# Mutating a nanobody against a fungal DUF4219 protein

The target is a DUF4219 domain-containing protein from Pleosporales, or possibly one domain of it.

Target sequence: MATGSAVTRVTVILNTPDDWFNWIFLCRDFAKDHKIWQYVNPDTPKESLPDLEAANPKPQLTDYKARASKLSDLSTEDRDSYRWEVEQWRLDEITLQKQERALVQLNTEITRSIATRHLYLIQDLPTVYDRLVALKKQFCPSTADRSRDLIVRGCAKYAGAW

The starting binder is a nanobody: QVQLQESGGGLVQAGGSLRLSCAASGNTSGIYKMGWYRQAPGKERELVASISYYGRTNYADSVKGRFTISRDNAKNTVYLQMNSLKPEDTAVYYCAAEALTTEGGVFDPSESYIYWGQGTQVTVSS

Computed backbone of the complex, before any changes:
């Protein structure tokens, strides 16, 4: 019974700029539910994204003693500390792997939730972030392109507009 | 269905280098991690190196500092650069890809499939 919960699917198809607000809302809702929005928010400059590649580095024996290569190179106190750090790392690693799986799932759902004629916009972009940036550029209309009140709230580039 | 095509194995002198490649084809959209395992005669298959879709790596202690795994997400290809090879690195090296199940469009994080390549022999002579 305690298998994984049902994954929120994006049910709006992104076809025209009129779809953007509802479509990105569902993407953001999924991403926040899985605690991955910070990695994919298209309003975050790329240089400001959390570095997922470097996340949760594994504790090393050399953190405790230069050139240590085996556990017996450490004092008893440092062995206990090292073991505790490794266990905390293992728990955090489980959480991070779930987030990486959610990122892959969201990447797939984005592909399934845009009109087929638009797939060329994202087919060579490997990450959710890059895809959302490209789709926002294409479908989040400027004030000149749409009703200002509706579109400005959905498409604002300023922090907090999501 | 995911298919894995390996290349780059062979015979090399101790201290030498080889670069393994593994290209994934078919339904690759759910692959979240790829890597290399090896199995020497009479020994259990062991992880050598893995890399997640987002670039996070893991290495066996016996190869850390000598081997480097990398990934080209656009080509769904992983590479294993093997430097400073030793005779104990002699084994059949298998590419592996771990993929999510999306049965009926439902993400199930507790369920994944592992796809294996046919294996490529690496032999390091002394």
């Amino acid at each position: 019974m305690a298998t994984g919960s049902a994954v929120t699917r994006v049910t709006v198809i992104l076809n025209t700029p009129d779809d953007w607000f509802n479509w990105i809302f569902l993407c953001r809702d999924f991403a926040k539910d899985h605690k991955i929005w910070q990695y994919v928010n298209p309003d975050t400059p790329k240089e400001s994204l959390p570095d997922l590649e470097a996340a949760n580095p594994k504790p090393q024996l050399t953190d405790y003693k230069a050139r240590a290569s085996k556990l017996s190179d450490l004092s008893t106190e440092d062995r206990d500390s090292y073991r505790w750090e490794v266990e905390q790392w293992r728990l955090d690693e489980i959480t991070l792997q779930k987030q990486e799986r959610a990122l892959v799932q969201l990447n797939t759902e984005i592909t399934r939730s845009i009109a087929t004629r638009h797939l060329y916009l994202i087919q060579d972009l490997p990450t959710v972030y890059d895809r959302l940036v490209a789709l926002k550029k294409q479908f989040c209309p400027s004030t000149a392109d749409r009703s200002r009140d509706l579109i400005v709230r959905g498409c604002a580039k300023y922090a907090g507009a999501w | 269905q995911v298919q894995l095509q390996e290349s780059g194995g062979g015979l090399v002198q101790a201290g030498g280098s080889l670069r393994l490649s593994c290209a994934a084809s078919g339904n690759t959209s759910g692959i979240y991690k790829m890597g290399w395992y090896r199995q020497a005669p009479g020994k259990e298959r062991e992880l050598v190196a893995s890399i997640s879709y987002y670039g996070r790596t893991n290495y066996a202690d016996s190869v850390k500092g000598r081997f480097t795994i990398s990934r080209d997400n656009a080509k769904n290809t992983v590479y294993l650069q093997m430097n400073s090879l030793k005779p104990e690195d002699t084994a059949v090296y298998y590419c592996a890809a771990e993929a999510l199940t999306t049965e009926g469009g439902v993400f199930d994080p507790s369920e994944s499939y592992i796809y294996w390549g046919q294996g490529t022999q690496v032999t390091v002579s002394s």

The site is mostly helical, centred on the target's stretch from Glu93 to Arg112, with loop residues such as Leu52 and Pro126 alongside. Numbering is sequential along each chain, without an antibody scheme. All structures and outcomes here are computed predictions; none comes from an experiment. Each variant mutates the reference, the best binder so far, and is compared with it.

## I31L, G55I and R56M

Q: What follows from I31L in CDR1 with G55I and R56M in CDR2?

A: A large predicted loss, with no reliable pose. Binder Ile31 and Gly55 only graze the target, whereas Arg56 forms salt bridges with target Glu93 and Glu100 and lies against Leu52, Glu53 and Leu96. Uncharged methionine cannot make those bridges, a plausible cause.

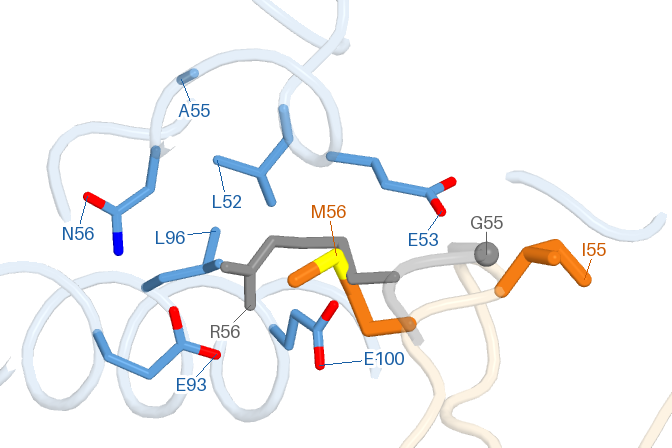
R56M and G55I near target Glu53, Glu93 and Glu100, with old side chains gray, new ones orange and target residues blue. Only one of the repeated predictions is pictured each time, with dashes for its possible hydrogen bonds; some don't hold up in repeat predictions, and the text doesn't count them.

## S52R and P109I

Q: How does S52R in CDR2 fare with P109I in CDR3?

A: The pair is expected to hurt badly, and no pose is trustworthy. In the reference, binder Ser52 hydrogen-bonds to target Glu100, and the binder's Pro109 backbone to target Arg101. Arginine may be too long, or the loop may need proline's rigidity.

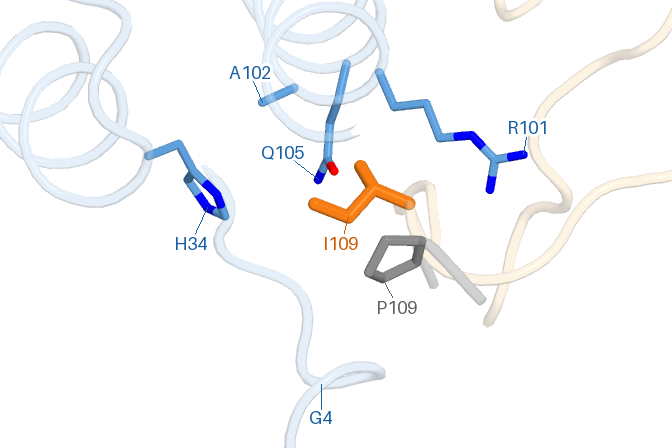
P109I beside target His34, Arg101 and Gln105.

## G30N and Y54S

Q: What about G30N in CDR1 with Y54S in CDR2?

A: The predicted loss is large. Binder Asn30, like glycine, merely brushes target Val104. Binder Ser54 hydrogen-bonds to target Glu100 but gives up the tyrosine's packing on Leu52, Leu103 and Thr127, apparently with too little in return here.

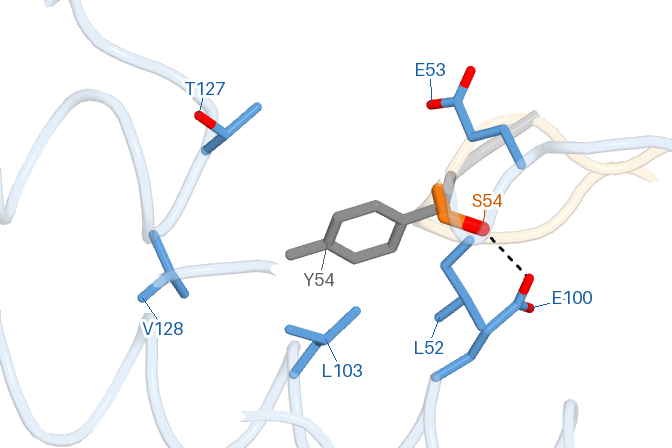
Y54S among target Leu52, Glu100, Leu103 and Thr127.

## S52E and D108H

Q: Where do S52E in CDR2 and D108H in CDR3 lead?

A: To a predicted loss. Binder Glu52 replaces a hydrogen bond to target Glu100 with a nearby like charge, which probably repels. The pose shifts: binder His108 gains a backbone hydrogen bond to target Gln105, while binder Pro109 loses its bond to target Arg101.

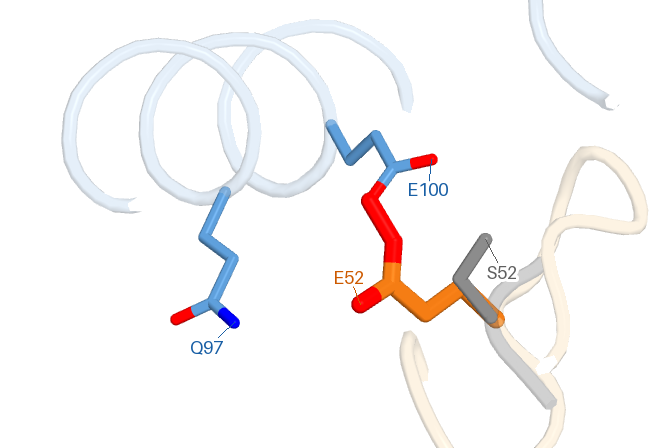
S52E next to target Gln97 and Glu100.

## T102S and D108T

Q: What do T102S and D108T, both in CDR3, do?

A: Predicted binding is about unchanged, so the reference stays. Binder position 102 still skims target Arg112. Binder Thr108 gains a backbone hydrogen bond to target Gln105 and binder Phe107 picks up packing, but binder Pro109 loses its bond, perhaps an even trade.

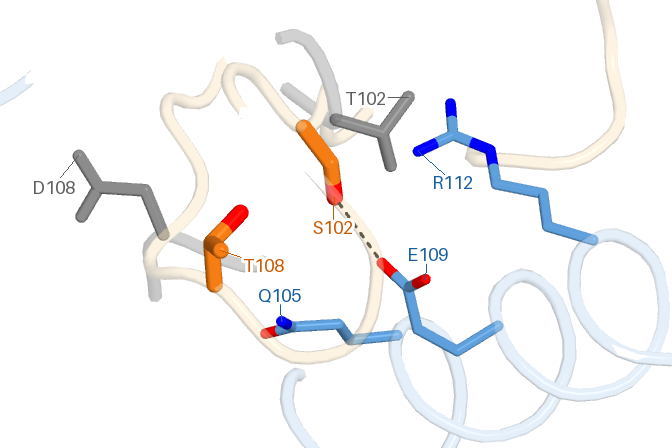
D108T and T102S near target Gln105, Glu109 and Arg112, with the old binder overlaid on the new pose.

## L100W and G104F

Q: How does CDR3 respond to L100W and G104F?

A: They are expected to hurt greatly, leaving no credible pose. Binder Leu100 rests on target Arg101, Val104 and Gln105, where tryptophan may not fit. Binder Gly104 has no stable contact, though replacing it could constrain the loop.

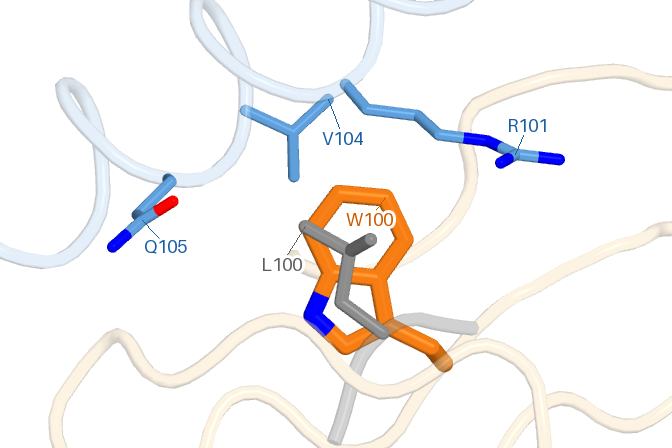
L100W against target Arg101, Val104 and Gln105.

## G55E, R56S and V106T

Q: What comes of G55E and R56S in CDR2 with V106T in CDR3?

A: Another large predicted loss, without a dependable pose. Binder Val106 has no lasting contact to lose. The CDR2 mutations remove the arginine that pairs with target Glu93 and Glu100 and add an acid near target Glu53, probably a poor match for this negative patch.

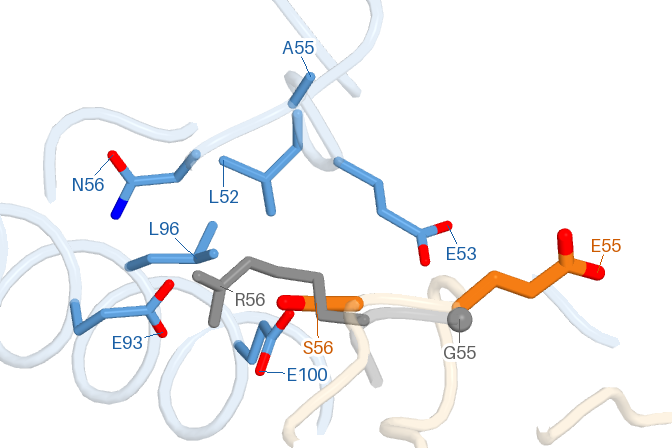
R56S and G55E near target Glu53, Glu93 and Glu100.

## G30E and Y53R

Q: What is the effect of G30E in CDR1 with Y53R in CDR2?

A: This is expected to hurt. Binder Glu30 makes only glancing contact. Binder Tyr53 packs on target Val104 and Pro126 and hydrogen-bonds to the Pro126 backbone, but arginine just grazes Val104. A flat ring seems better suited to that nonpolar surface.

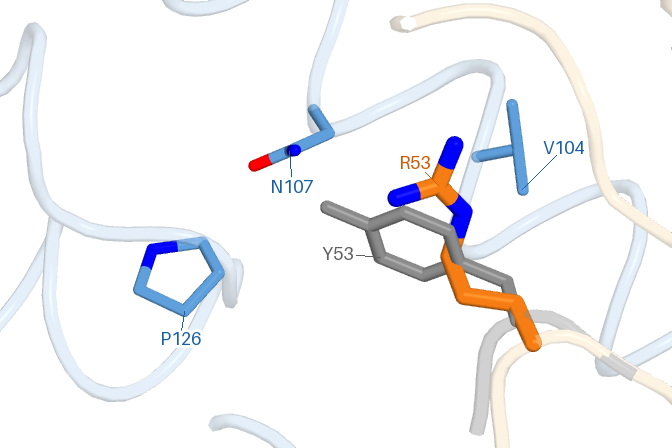
Y53R beside target Val104, Asn107 and Pro126.

## Y32H and Y54S

Q: How does Y32H in CDR1 combine with Y54S in CDR2?

A: The result is a predicted loss. Binder His32 keeps the tyrosine's packing on target Arg101 and Val104. Binder Ser54 touches target Leu52 and hydrogen-bonds to Glu100, but loses Leu103 and Thr127. Binder Tyr53 moves from target Pro126 to Leu103, perhaps incomplete compensation.

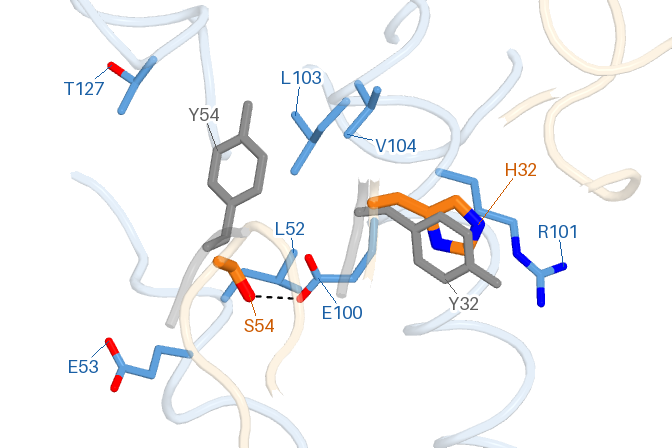
Y54S and Y32H around target Leu52, Glu100, Arg101 and Val104.

## S29H and R56Y

Q: What happens with S29H in CDR1 and R56Y in CDR2?

A: The predicted loss is severe, and the pose is unresolved. Binder Ser29 hydrogen-bonds to target Thr108 through its backbone, which histidine could in principle retain. Tyrosine offers bulk but not Arg56's charge, making the binder's lost salt bridges the likelier explanation.

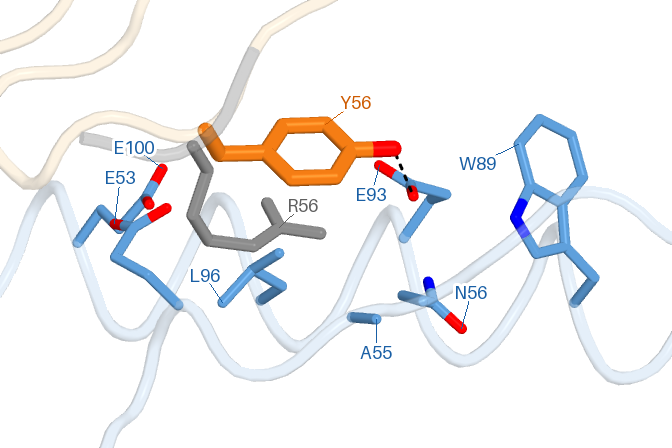
R56Y near target Glu93, Leu96 and Glu100.

## S52T, L100V and V106Y

Q: What does S52T in CDR2 bring alongside L100V and V106Y in CDR3?

A: A predicted gain, making this variant the reference. Binder Thr52 keeps the hydrogen bond to target Glu100 and adds packing, as its extra methyl allows. Binder Val100 retains only target Arg101, while binder Tyr106 reaches target Val7. Binder Lys33 also gains a hydrogen bond to target Gln97. No mutation can be credited alone.

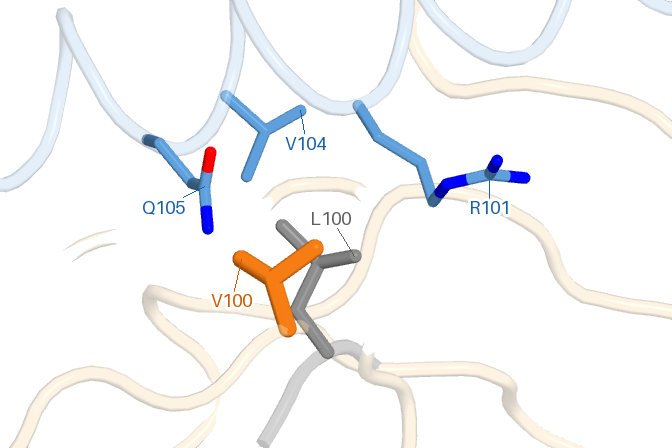
L100V beside target Arg101, Val104 and Gln105.

## Y54Q and R56T

Q: How do Y54Q and R56T, both in CDR2, perform?

A: They are expected to hurt heavily, and no convincing pose emerges. The binder gives up both the ring lying on target Leu52, Leu103 and Thr127 and the charge paired with target Glu93 and Glu100. Neutral polar side chains presumably cannot replace both.

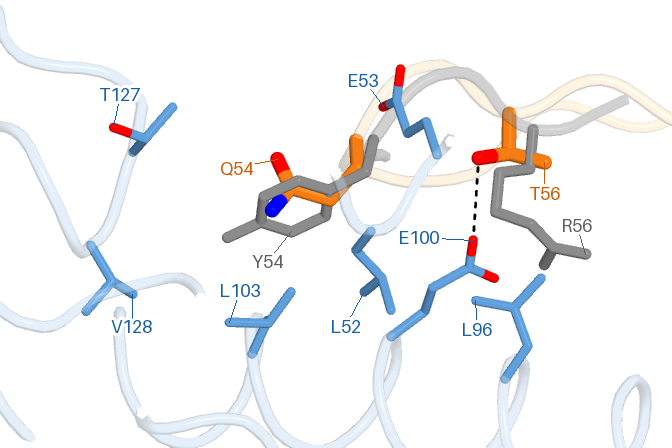
R56T and Y54Q among target Leu52, Glu93, Glu100 and Leu103.

## G30Y and Y54S

Q: What results from G30Y in CDR1 with Y54S in CDR2?

A: The pair is expected to help, and both mutations enter the reference. Binder Tyr30 packs on target Thr108 and Arg112 and hydrogen-bonds to Arg112, where glycine offered almost nothing. Binder Ser54 again trades packing for hydrogen bonds to target Glu100. Since earlier Y54S variants are predicted losses, Tyr30 is the likelier contributor, although the background also differs.

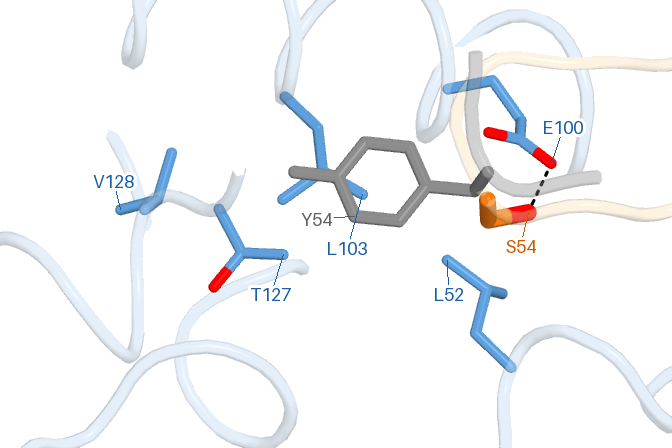
Y54S near target Leu52, Glu100 and Leu103.

## Y32N and S54Y

Q: What about Y32N in CDR1 with S54Y in CDR2?

A: This is a predicted gain, and it becomes the reference. Binder Tyr54 recovers target Leu103 and Thr127 and hydrogen-bonds to the Val128 backbone. Binder Asn32 leaves target Arg101 and packs on Glu100 and Val104. Binder Glu98 now forms a salt bridge with target Arg101, possibly because the smaller asparagine makes room. Either mutation could contribute.

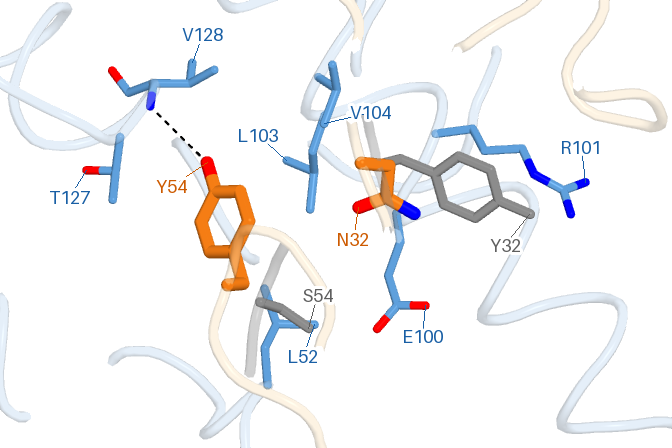
S54Y and Y32N among target Leu52, Arg101, Leu103, Val104 and Val128.

## E103K, F107L and D108H

Q: What do E103K, F107L and D108H do to CDR3?

A: They bring a large predicted loss. Binder Phe107 packs on target Phe30, His34, Arg101, Ala102 and Gln105, whereas leucine scarcely reaches Gln105. Binder Lys103 makes no stable contact and His108 very little. The pose shifts, and binder Pro109 leaves target His34 and Lys98. The missing ring is the likeliest cause.

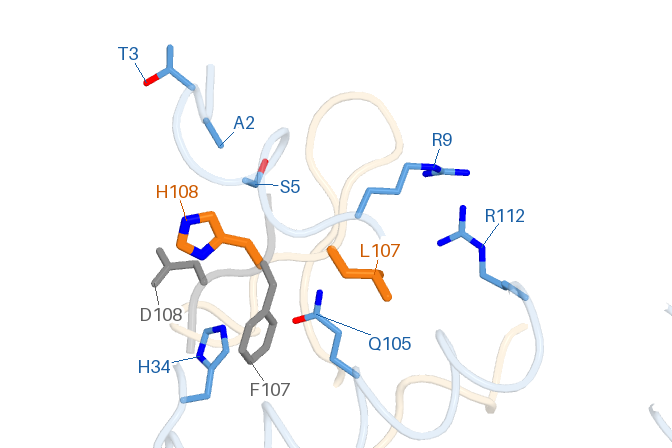
F107L and D108H near target His34, Gln105 and Arg112.

## What this target wants

The best design carries G30Y, Y32N, S52T, L100V and V106Y, with binder Tyr54 restored. It shows a large predicted gain over the start and a confidently modelled interface.

Final sequence: QVQLQESGGGLVQAGGSLRLSCAASGNTSYINKMGWYRQAPGKERELVASITYYGRTNYADSVKGRFTISRDNAKNTVYLQMNSLKPEDTAVYYCAAEAVTTEGGYFDPSESYIYWGQGTQVTVSS

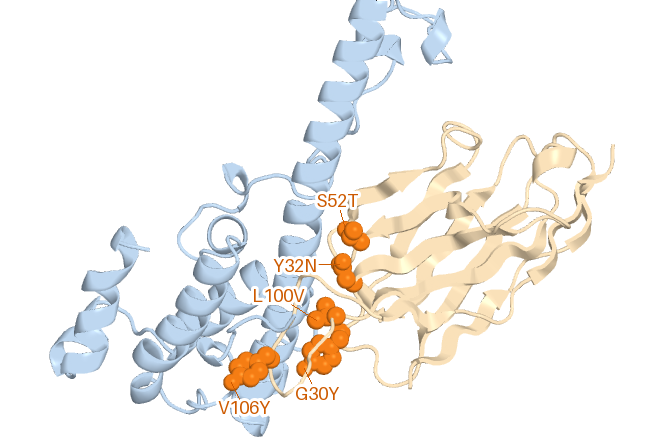
The final complex, with the target pale blue, the binder pale orange and side chains that differ from the start as orange spheres.

Because mutations come in groups, each preference is an inference. The predictions favor arginine at binder position 56, facing target Glu93 and Glu100; every variant replacing it lacks a reliable pose. They favor aromatic rings on the binder: Tyr53 on target Val104 and Pro126, Phe107 by target Phe30 and His34, and Tyr30 by target Thr108 and Arg112. Binder Tyr54 suits target Leu52 and Leu103, although serine is tolerated in one setting.

Compact side chains are favored at binder positions 32, 52 and 100, along with keeping binder Glu98 and Pro109 beside target Arg101. The predictions argue against charge at binder position 52, great bulk at 100, an added acid near the target's glutamates, and losing the rings at binder positions 53 and 107.